The surface this binder covers is built mostly from helices near the start of the target chain, with help from a helix near its end. Its centre is largely greasy, and acidic, basic and histidine side chains are scattered through it. The target is a GAF domain-containing protein from an unclassified Boseongicola; GAF domains are a widespread family, many of which sense small molecules. The binder is a nanobody, a single antibody domain that reaches its target mainly through three loops.

Every structure and binding effect described here is a computer prediction, not a laboratory measurement, and whether any of these designs really binds is unknown.

Target sequence: MDELLDDFGALHTAAPEELFRHLEDMCRALVGVKLFTCSRFHLAARTAERVYTSDEEAYPLTGLKEIVPNRWTDIVLDRRVPFLAESIEELRDVFPDHEKIEALGLGAVINLPVHDRNRFLGTINLLHVNGHYSEGSLPPLRRVCRPAAIAFQIQTSCADHGQISS

Starting nanobody: EVQLVESGGGLVQPGGSLRLSCAASGRTSSIFLTGWFRQAPGKGRELVASINSRGDRTYYPDSVEGRFTISRDNAKRMVYLQMNSLRAEDTAVYYCAALALDYNYELKRYWGQGTQVTVSS

Structure prediction before any mutation:
Amino acid sequence: MDELLDDFGALHTAAPEELFRHLEDMCRALVGVKLFTCSRFHLAARTAERVYTSDEEAYPLTGLKEIVPNRWTDIVLDRRVPFLAESIEELRDVFPDHEKIEALGLGAVINLPVHDRNRFLGTINLLHVNGHYSEGSLPPLRRVCRPAAIAFQIQTSCADHGQISS
Amino acid sequence: EVQLVESGGGLVQPGGSLRLSCAASGRTSSIFLTGWFRQAPGKGRELVASINSRGDRTYYPDSVEGRFTISRDNAKRMVYLQMNSLRAEDTAVYYCAALALDYNYELKRYWGQGTQVTVSS
């Protein structure tokens, strides 16, 4: 935990969703976003969960779900490289929910791996219409990584003390 | 960036009460935690209360829990510290502090000027 966070008792008072909301606003300003989510990952346990969403109806928060290895996990989890899909066609073999994504009018995806030193923390997930994202969208997002790591670290600290909410 | 101004300090007898106020200005929407710290002569600054931006999560160390209450009024950009059942050992300079993300999205801490609280017969 960052020393400044500890000095303020952030373990007890910080609301991680406030930082994730700032990340959504930042990503929207940098590259544009129609759907924004954040997923926390526990690689040793092979589980993940959505901890933030800009659309509770379409993509509500989830509990822990098992990670199933595939091409996406090799890129994002193992190699720690951003995943980029420019259209819905690039998602069909990777995202089981690709039909839902298409029905929402979406098709372009960026998944940003977030880690601190040697620990994988989670992903920041940006979705937009087909053709909206490209390789050129990635460099502006590099500055998102540090604040994203902070947000996940606060989320992890709250969970580790057995406090799920309030 | 963020500016904080404390008020409400003064002299009070043991068992008495004071209410401190912290007025925030500047980039206040970037604040996600606000706290009150105190510094007694010859000691370091210690946290005595903190609150999140929504105002629904708070923290107090054991030394003041049950006696101090932090609250906020976001419409007025104010954070308050209600101090009850004051003791001589509460004598200190009290500082309002904010933890915020700056324009580079790095954590920064901002301090007010401090206000003296003296608990004495």

Residues are numbered sequentially along each chain. At the start, the binder's Leu33, Leu47, Ala97 and Leu99 gather around the target's Phe8. Arg109 pairs with Asp7, and Arg57 reaches the Thr13 to Ala15 stretch. Each variant below is built on the working design, the best one so far.

## L33A/N52S/R57K

Can three binder residues near the target's Ala14 be trimmed or swapped? In the first loop, Leu33 packs against Phe8, Ala10, Thr13 and Ala14. In the second, Asn52 only grazes Thr13, Ala15 and Glu18, while Arg57 packs on Thr13, Ala14 and Ala15 and its side chain hydrogen-bonds to the backbone of Ala14.

Result: The variant is computed to be strongly unfavorable, and the starting design stays. The prediction finds no reliable placement for the binder, so there are no new contacts to read. Alanine's smaller greasy surface at 33 may contribute, but the three replacements are not separated.

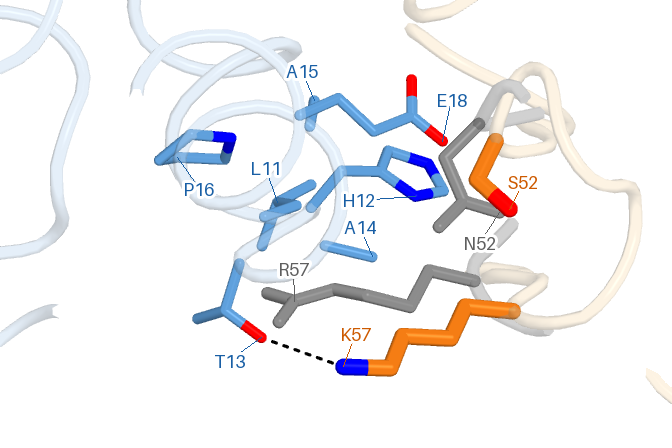
Close-up of R57K and N52S, with the old side chains gray, the new ones orange and target residues including Thr13, Ala14 and Glu18 blue. These views use one predicted model apiece and draw its polar contacts as dashes; a bond that most other predictions lack is treated as absent in the text.

## F32Y/L33G/L101I

What if the first loop becomes more polar and less bulky while the third loop changes only slightly? Phe32 packs on the target's Leu5 and Leu19, Leu33 on Phe8 and its neighbours, and Leu101 on His22.

Result: Predicted binding is much weaker, and the working design is unchanged. Again the binder has no dependable position. Glycine leaves no side chain at 33 to cover Phe8, a likely part of the loss, though the other two replacements could matter too.

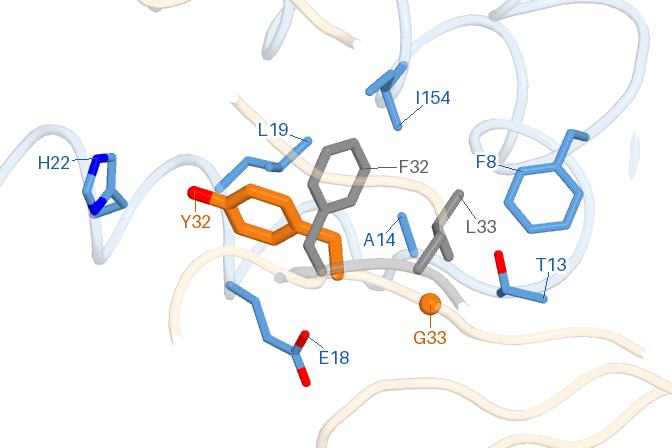
Close-up of F32Y and L33G near the target's Phe8, Ala14, Leu19 and His22.

## S50N/L101M/Y105R

Does a longer, more polar or more charged set of side chains suit this surface? Ser50 hydrogen-bonds through its side chain to the backbone of Phe8. In the third loop, Leu101 packs on His22 and Tyr105 on Met26.

Result: The modelled interface deteriorates badly, with no trustworthy arrangement left to inspect. The replacements are rejected. Arginine at 105 would bring positive charge towards the target's Arg143, which may be unwelcome, but the trio hides each member's share.

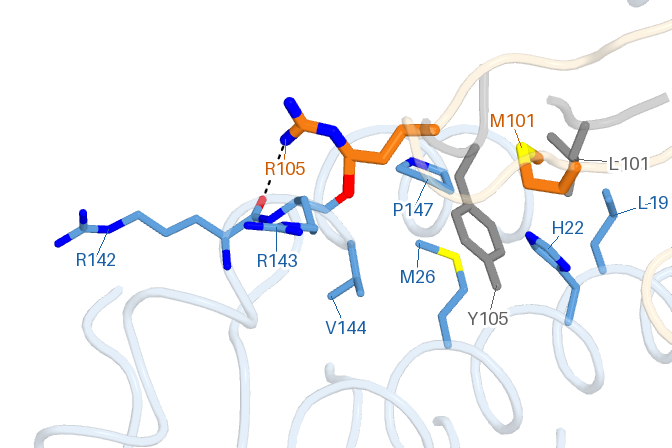
Close-up of Y105R and L101M near the target's His22, Met26, Arg143 and Pro147.

## R54G/Y105G

Can two large side chains be removed outright? Arg54, in the second loop, forms a salt bridge with the target's Glu17 and a backbone hydrogen bond to Glu18, but also sits close to the like-charged Arg21. Tyr105 packs on Met26.

Result: There is a predicted gain, and both replacements carry forward. Gly54 keeps the backbone bond to Glu18, and Ser53 adds one of its own. Gly105 only grazes Met26, Arg143, Arg146 and Pro147. Relief from the repulsion with Arg21 may outweigh the lost salt bridge, though the pair was tested together.

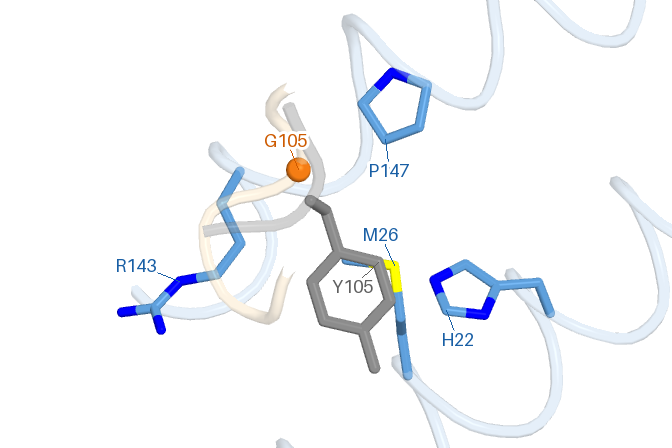
Close-up of Y105G near the target's His22, Met26, Arg143 and Pro147.

## G35A/R57A/L101K

Is there room for a methyl group at 35, and can Arg57 and Leu101 change character? Gly35 just brushes Phe8. Arg57 holds the Thr13 to Ala15 stretch, and Leu101 now packs on His22 and Pro147.

Result: The combination is computed to be strongly unfavorable, so the working design stands. No confident interface emerges. Alanine is too short to replace Arg57's reach and side-chain hydrogen bond, a plausible but unisolated cause.

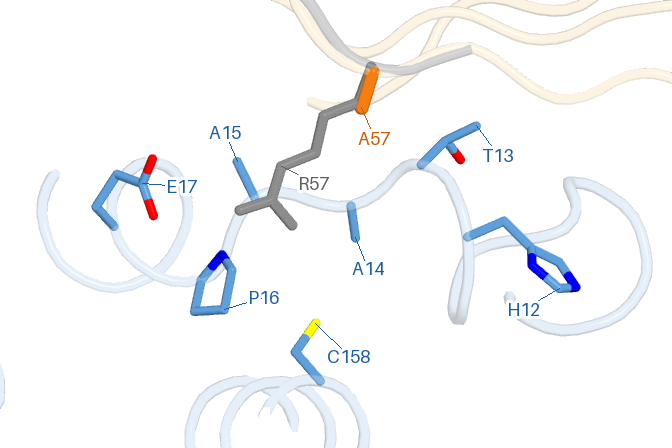
Close-up of R57A, the variant laid onto the earlier design's pose, near the target's Thr13, Ala14 and Ala15.

## G105D/R109F

Would an acid at 105 and an aromatic ring at 109 serve better? Gly105 makes only light contact around Met26 and Arg143. Arg109 packs on Leu4 and Phe8 and forms a salt bridge with Asp7.

Result: A large predicted loss follows, and neither replacement is kept. The binder cannot be placed with confidence. Phenylalanine could still offer greasy contact, but it has no charge to pair with Asp7, which may explain part of the damage.

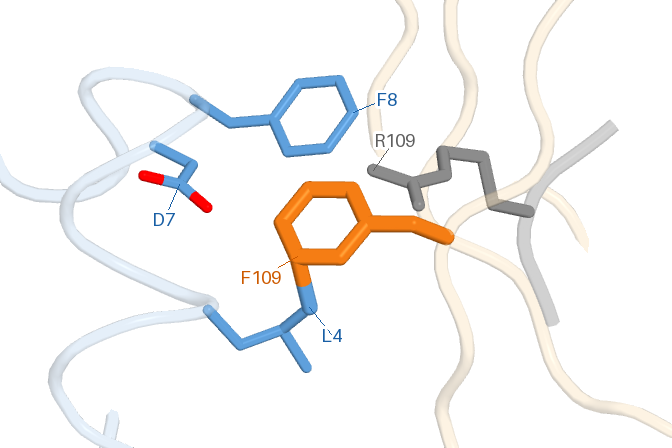
Close-up of R109F near the target's Leu4, Asp7 and Phe8.

## F32R/L33F/G105D

What happens when the first loop gains both a charge and a larger ring? Phe32 packs on Leu5 and Leu19, Leu33 covers Phe8, Ala10, Thr13 and Ala14, and Gly105 remains lightly engaged.

Result: Predicted binding is far weaker, and the working design does not change. No new contacts can be assigned. Arginine's charge is a poor match for the greasy pair beneath position 32, a reasonable inference that this mixed variant cannot prove.

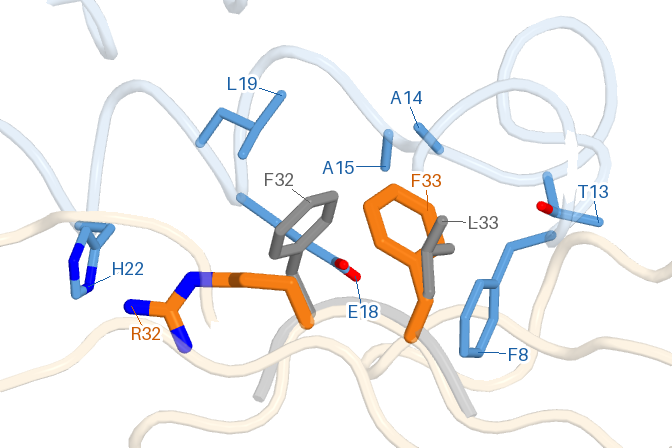
Close-up of L33F and F32R, the variant laid onto the earlier design's pose, near the target's Phe8, Ala14 and Leu19.

## S30K/R57L

Can leucine stand in for Arg57 while a lysine joins the first loop? Ser30 barely meets His22. Arg57 both packs on Thr13, Ala14 and Ala15 and bonds to the backbone of Ala14.

Result: The modelled interface deteriorates sharply, and both replacements are dropped. The prediction offers no settled pose. Leucine can pack but its side chain cannot form the hydrogen bond, a likely contributor alongside the untested effect of Lys30.

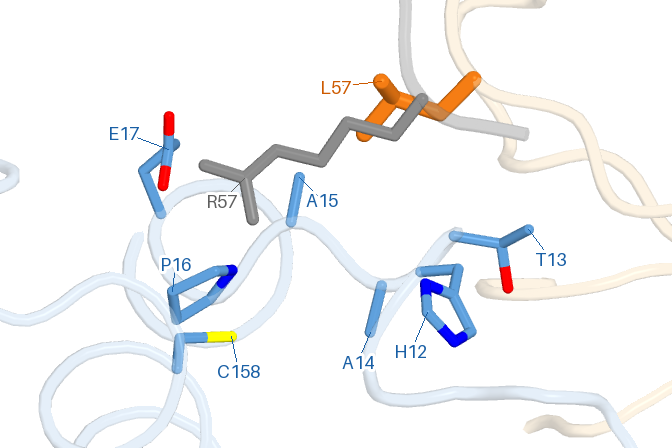
Close-up of R57L near the target's His12, Thr13, Ala14 and Ala15.

## S53G/L101F

Is a side chain needed at 53, and does a ring suit 101? Ser53 makes two hydrogen bonds to Glu18, one through its backbone and one through its side chain. Leu101 packs on His22 and Pro147.

Result: The variant is computed to be favorable, and both replacements join the working design. Gly53 retains the backbone bond, while Phe101 packs on Leu19, Pro147 and Ile150. The larger aromatic side chain probably helps by meeting more greasy surface, though S53G came with it.

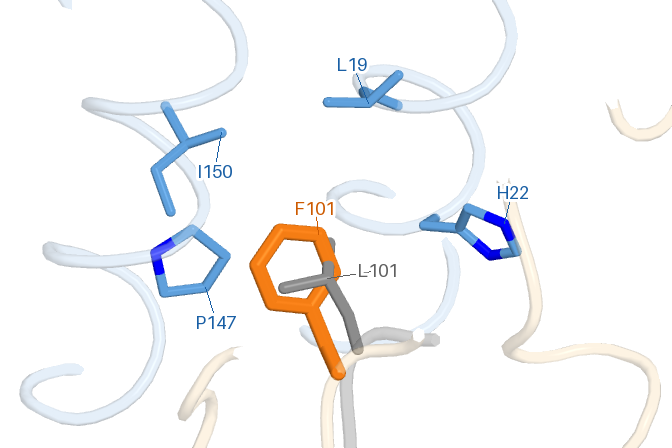
Close-up of L101F near the target's Leu19, His22, Pro147 and Ile150.

## F32L/N104D/G105Y

Could tyrosine return to 105 now that its surroundings differ? Phe32 packs on Leu5 and Leu19, Asn104 barely touches Arg143, and Gly105 makes only slight contacts.

Result: The modelled interface improves again, and all three replacements carry forward. Leu32 keeps Leu19 but gives up Leu5. Asp104 still only grazes Arg143. Tyr105 now packs on Met26, Leu30, Arg143 and Val144, and Phe101 gains Met26 while losing Ile150. Smaller losses appear at Phe37 and Leu107. Tyr105's broad contact is the likeliest benefit, but no variant isolates it.

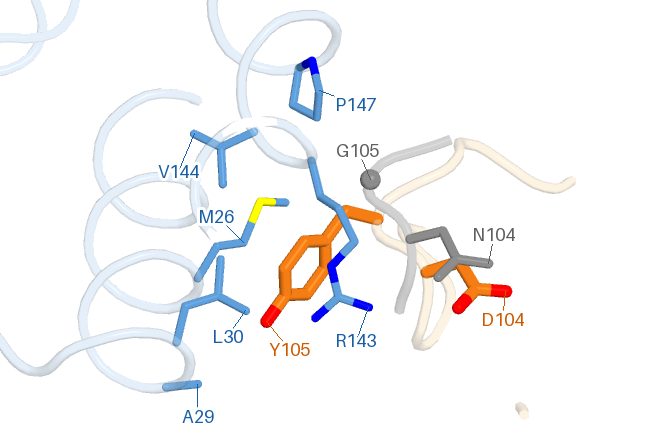
Close-up of G105Y and N104D near the target's Met26, Leu30, Arg143 and Val144.

## G53Y/Y59N/F101L

Is a ring better at 53 than at 59 or 101? Gly53 gives Glu18 a backbone hydrogen bond, Tyr59 packs on His12, and Phe101 packs on His22, Met26 and Pro147.

Result: There is a large predicted loss, so the working design remains. This time the contacts are readable. Tyr53 keeps the backbone bond, and Asn59 touches both His12 and Thr13. Leu101, however, reaches only His22, and Tyr105 loses Leu30 and Val144. Leucine's smaller side chain may account for the thinner contact at 101.

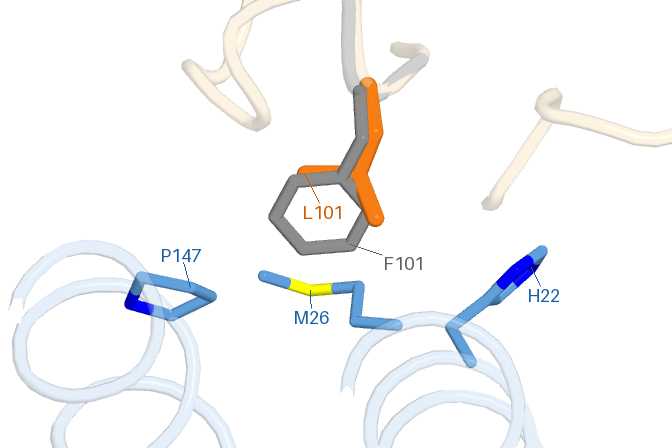
Close-up of F101L near the target's His22, Met26 and Pro147.

## I31Y/N52T

How much freedom do these two positions have? Ile31 scarcely touches His22. Asn52 now packs on Glu18 and hydrogen-bonds to it.

Result: Predicted binding is much weaker, and neither replacement is retained. The binder's placement is no longer reliable. Threonine is also polar, so the earlier contacts do not clearly explain so large a drop.

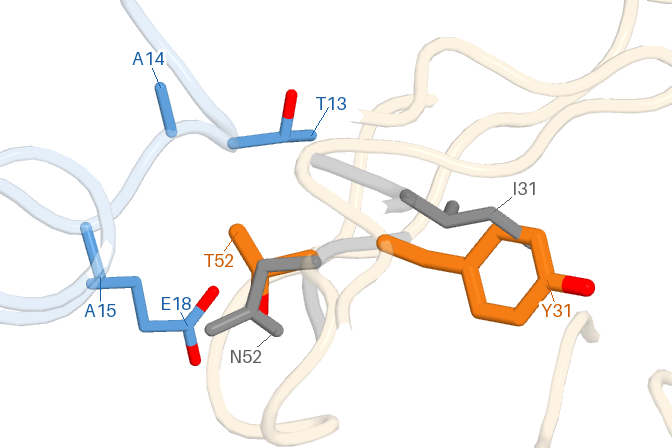
Close-up of N52T and I31Y, the variant laid onto the earlier design's pose, near the target's Thr13, Ala14, Ala15 and Glu18.

## G53H/G54H

Would two histidines make more of Glu18 than two glycines? Gly53 and Gly54 each offer it a backbone hydrogen bond.

Result: The change is computed to be strongly unfavorable, and both glycines stay. His53 keeps its backbone bond, while His54 hydrogen-bonds to Glu18 and packs on Glu18 and Arg21. Elsewhere, Arg57 loses its bond to the backbone of Ala14, Phe101 loses Met26, and Tyr105 trades Leu30 for Pro147. The added bulk may disturb these other contacts.

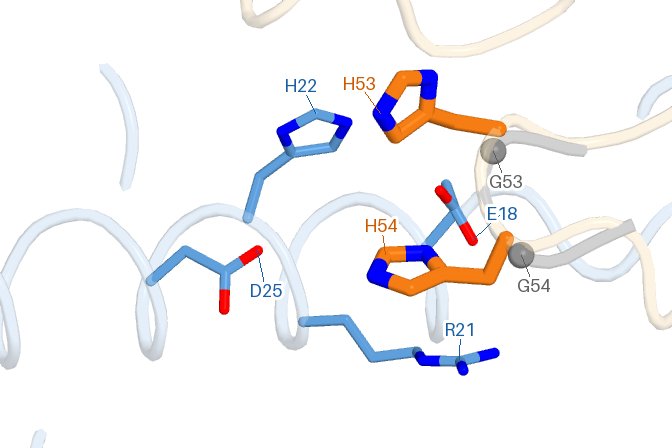
Close-up of G54H and G53H, with the old binder laid onto the new pose, near the target's Glu18, Arg21 and His22.

## N52Y/Y59F/Y105E

Can an acid at 105 exploit the target's arginines? Tyr105 packs on Met26, Leu30, Arg143 and Val144. Asn52 engages Glu18, and Tyr59 packs on His12.

Result: The modelled interface deteriorates greatly, and the working design is kept. Glu105 does form a salt bridge with Arg143 and packs on Arg146, but its greasy contacts vanish. Tyr52 packs on Ala14, Glu18 and Leu19, and Phe59 keeps His12. Leu33 loses Thr13 and Ala14, and Gly53 loses its backbone bond. The new salt bridge probably does not repay these losses.

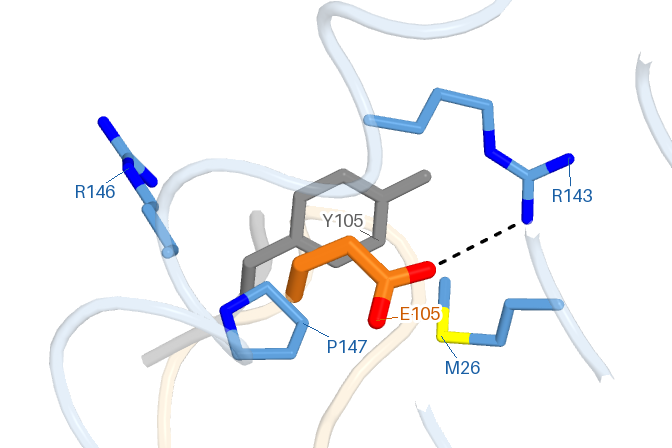
Close-up of Y105E, with the old binder laid onto the new pose, near the target's Met26, Arg143, Arg146 and Pro147.

## L32I/F101E/K108S

Does a subtle change at 32 sit well with an acid at 101? Leu32 packs on Leu19, Phe101 on His22, Met26 and Pro147, and Lys108 only brushes Leu4.

Result: A severe predicted loss leaves the working design in place. No dependable contacts remain. Glutamate's charge suits Met26 and Pro147 poorly, a likely factor, although the other two replacements are not excluded.

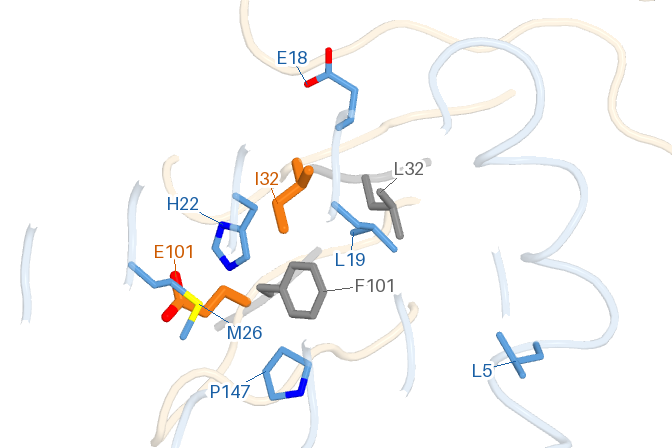
Close-up of L32I and F101E near the target's Leu19, His22, Met26 and Pro147.

## L32G/I51Y

Can position 32 lose its side chain while 51 gains a ring? Leu32 packs on Leu19, and Ile51 barely touches Thr13.

Result: The pair is computed to be strongly unfavorable and is not carried forward. The binder again lacks a confident placement. Glycine removes the greasy contact with Leu19, which may matter, but the large swap at 51 is equally untested alone.

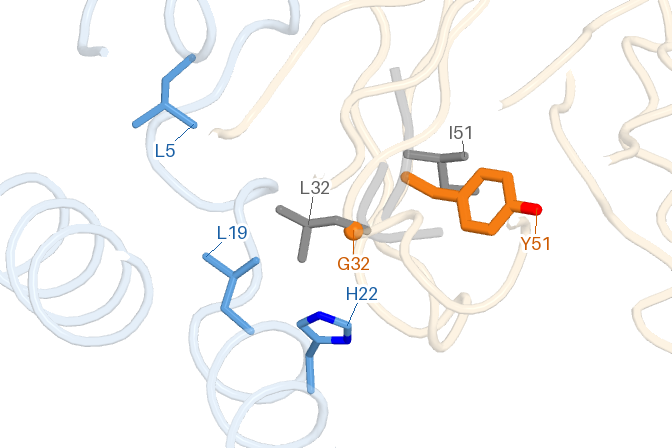
Close-up of L32G and I51Y near the target's Leu5, Leu19 and His22.

## What this target wants from a binder

The best design overall is the one reached with F32L/N104D/G105Y. It differs from the start by F32L, S53G, R54G, L101F and N104D, with Tyr105 restored, and its predicted binding is far stronger than the starting design's.

Final nanobody: EVQLVESGGGLVQPGGSLRLSCAASGRTSSILLTGWFRQAPGKGRELVASINGGGDRTYYPDSVEGRFTISRDNAKRMVYLQMNSLRAEDTAVYYCAALAFDYDYELKRYWGQGTQVTVSS

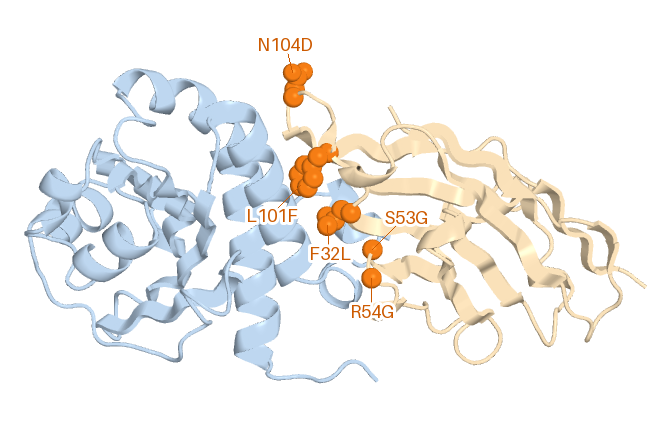
The whole final complex, with the target pale blue, the binder pale orange and the side chains that differ from the start shown as orange spheres.

The predictions favor a greasy core around the target's Phe8, supplied by the binder's Leu33, Phe37, Leu47, Ala97 and Leu99. At 33, alanine, glycine and phenylalanine all appear only in losing combinations, so leucine is the safer choice. Position 32 accepts phenylalanine or leucine in the better designs; glycine, arginine, tyrosine and isoleucine fare badly, always with company.

Around Met26 and Pro147, the predictions favor aromatic side chains at 101 and 105. Glycine at 105 was tolerated earlier, but charged residues at either position occur only in losing variants, even when one gains a salt bridge.

Near Glu18, small residues at 53 and 54 with backbone hydrogen bonds look best, and Asn52 is worth keeping. Arg57 and Arg109 combine packing with polar contacts to Ala14 and Asp7, and every variant replacing either one loses heavily. Because most edits were tested in groups, these are leanings to test one at a time, not settled rules.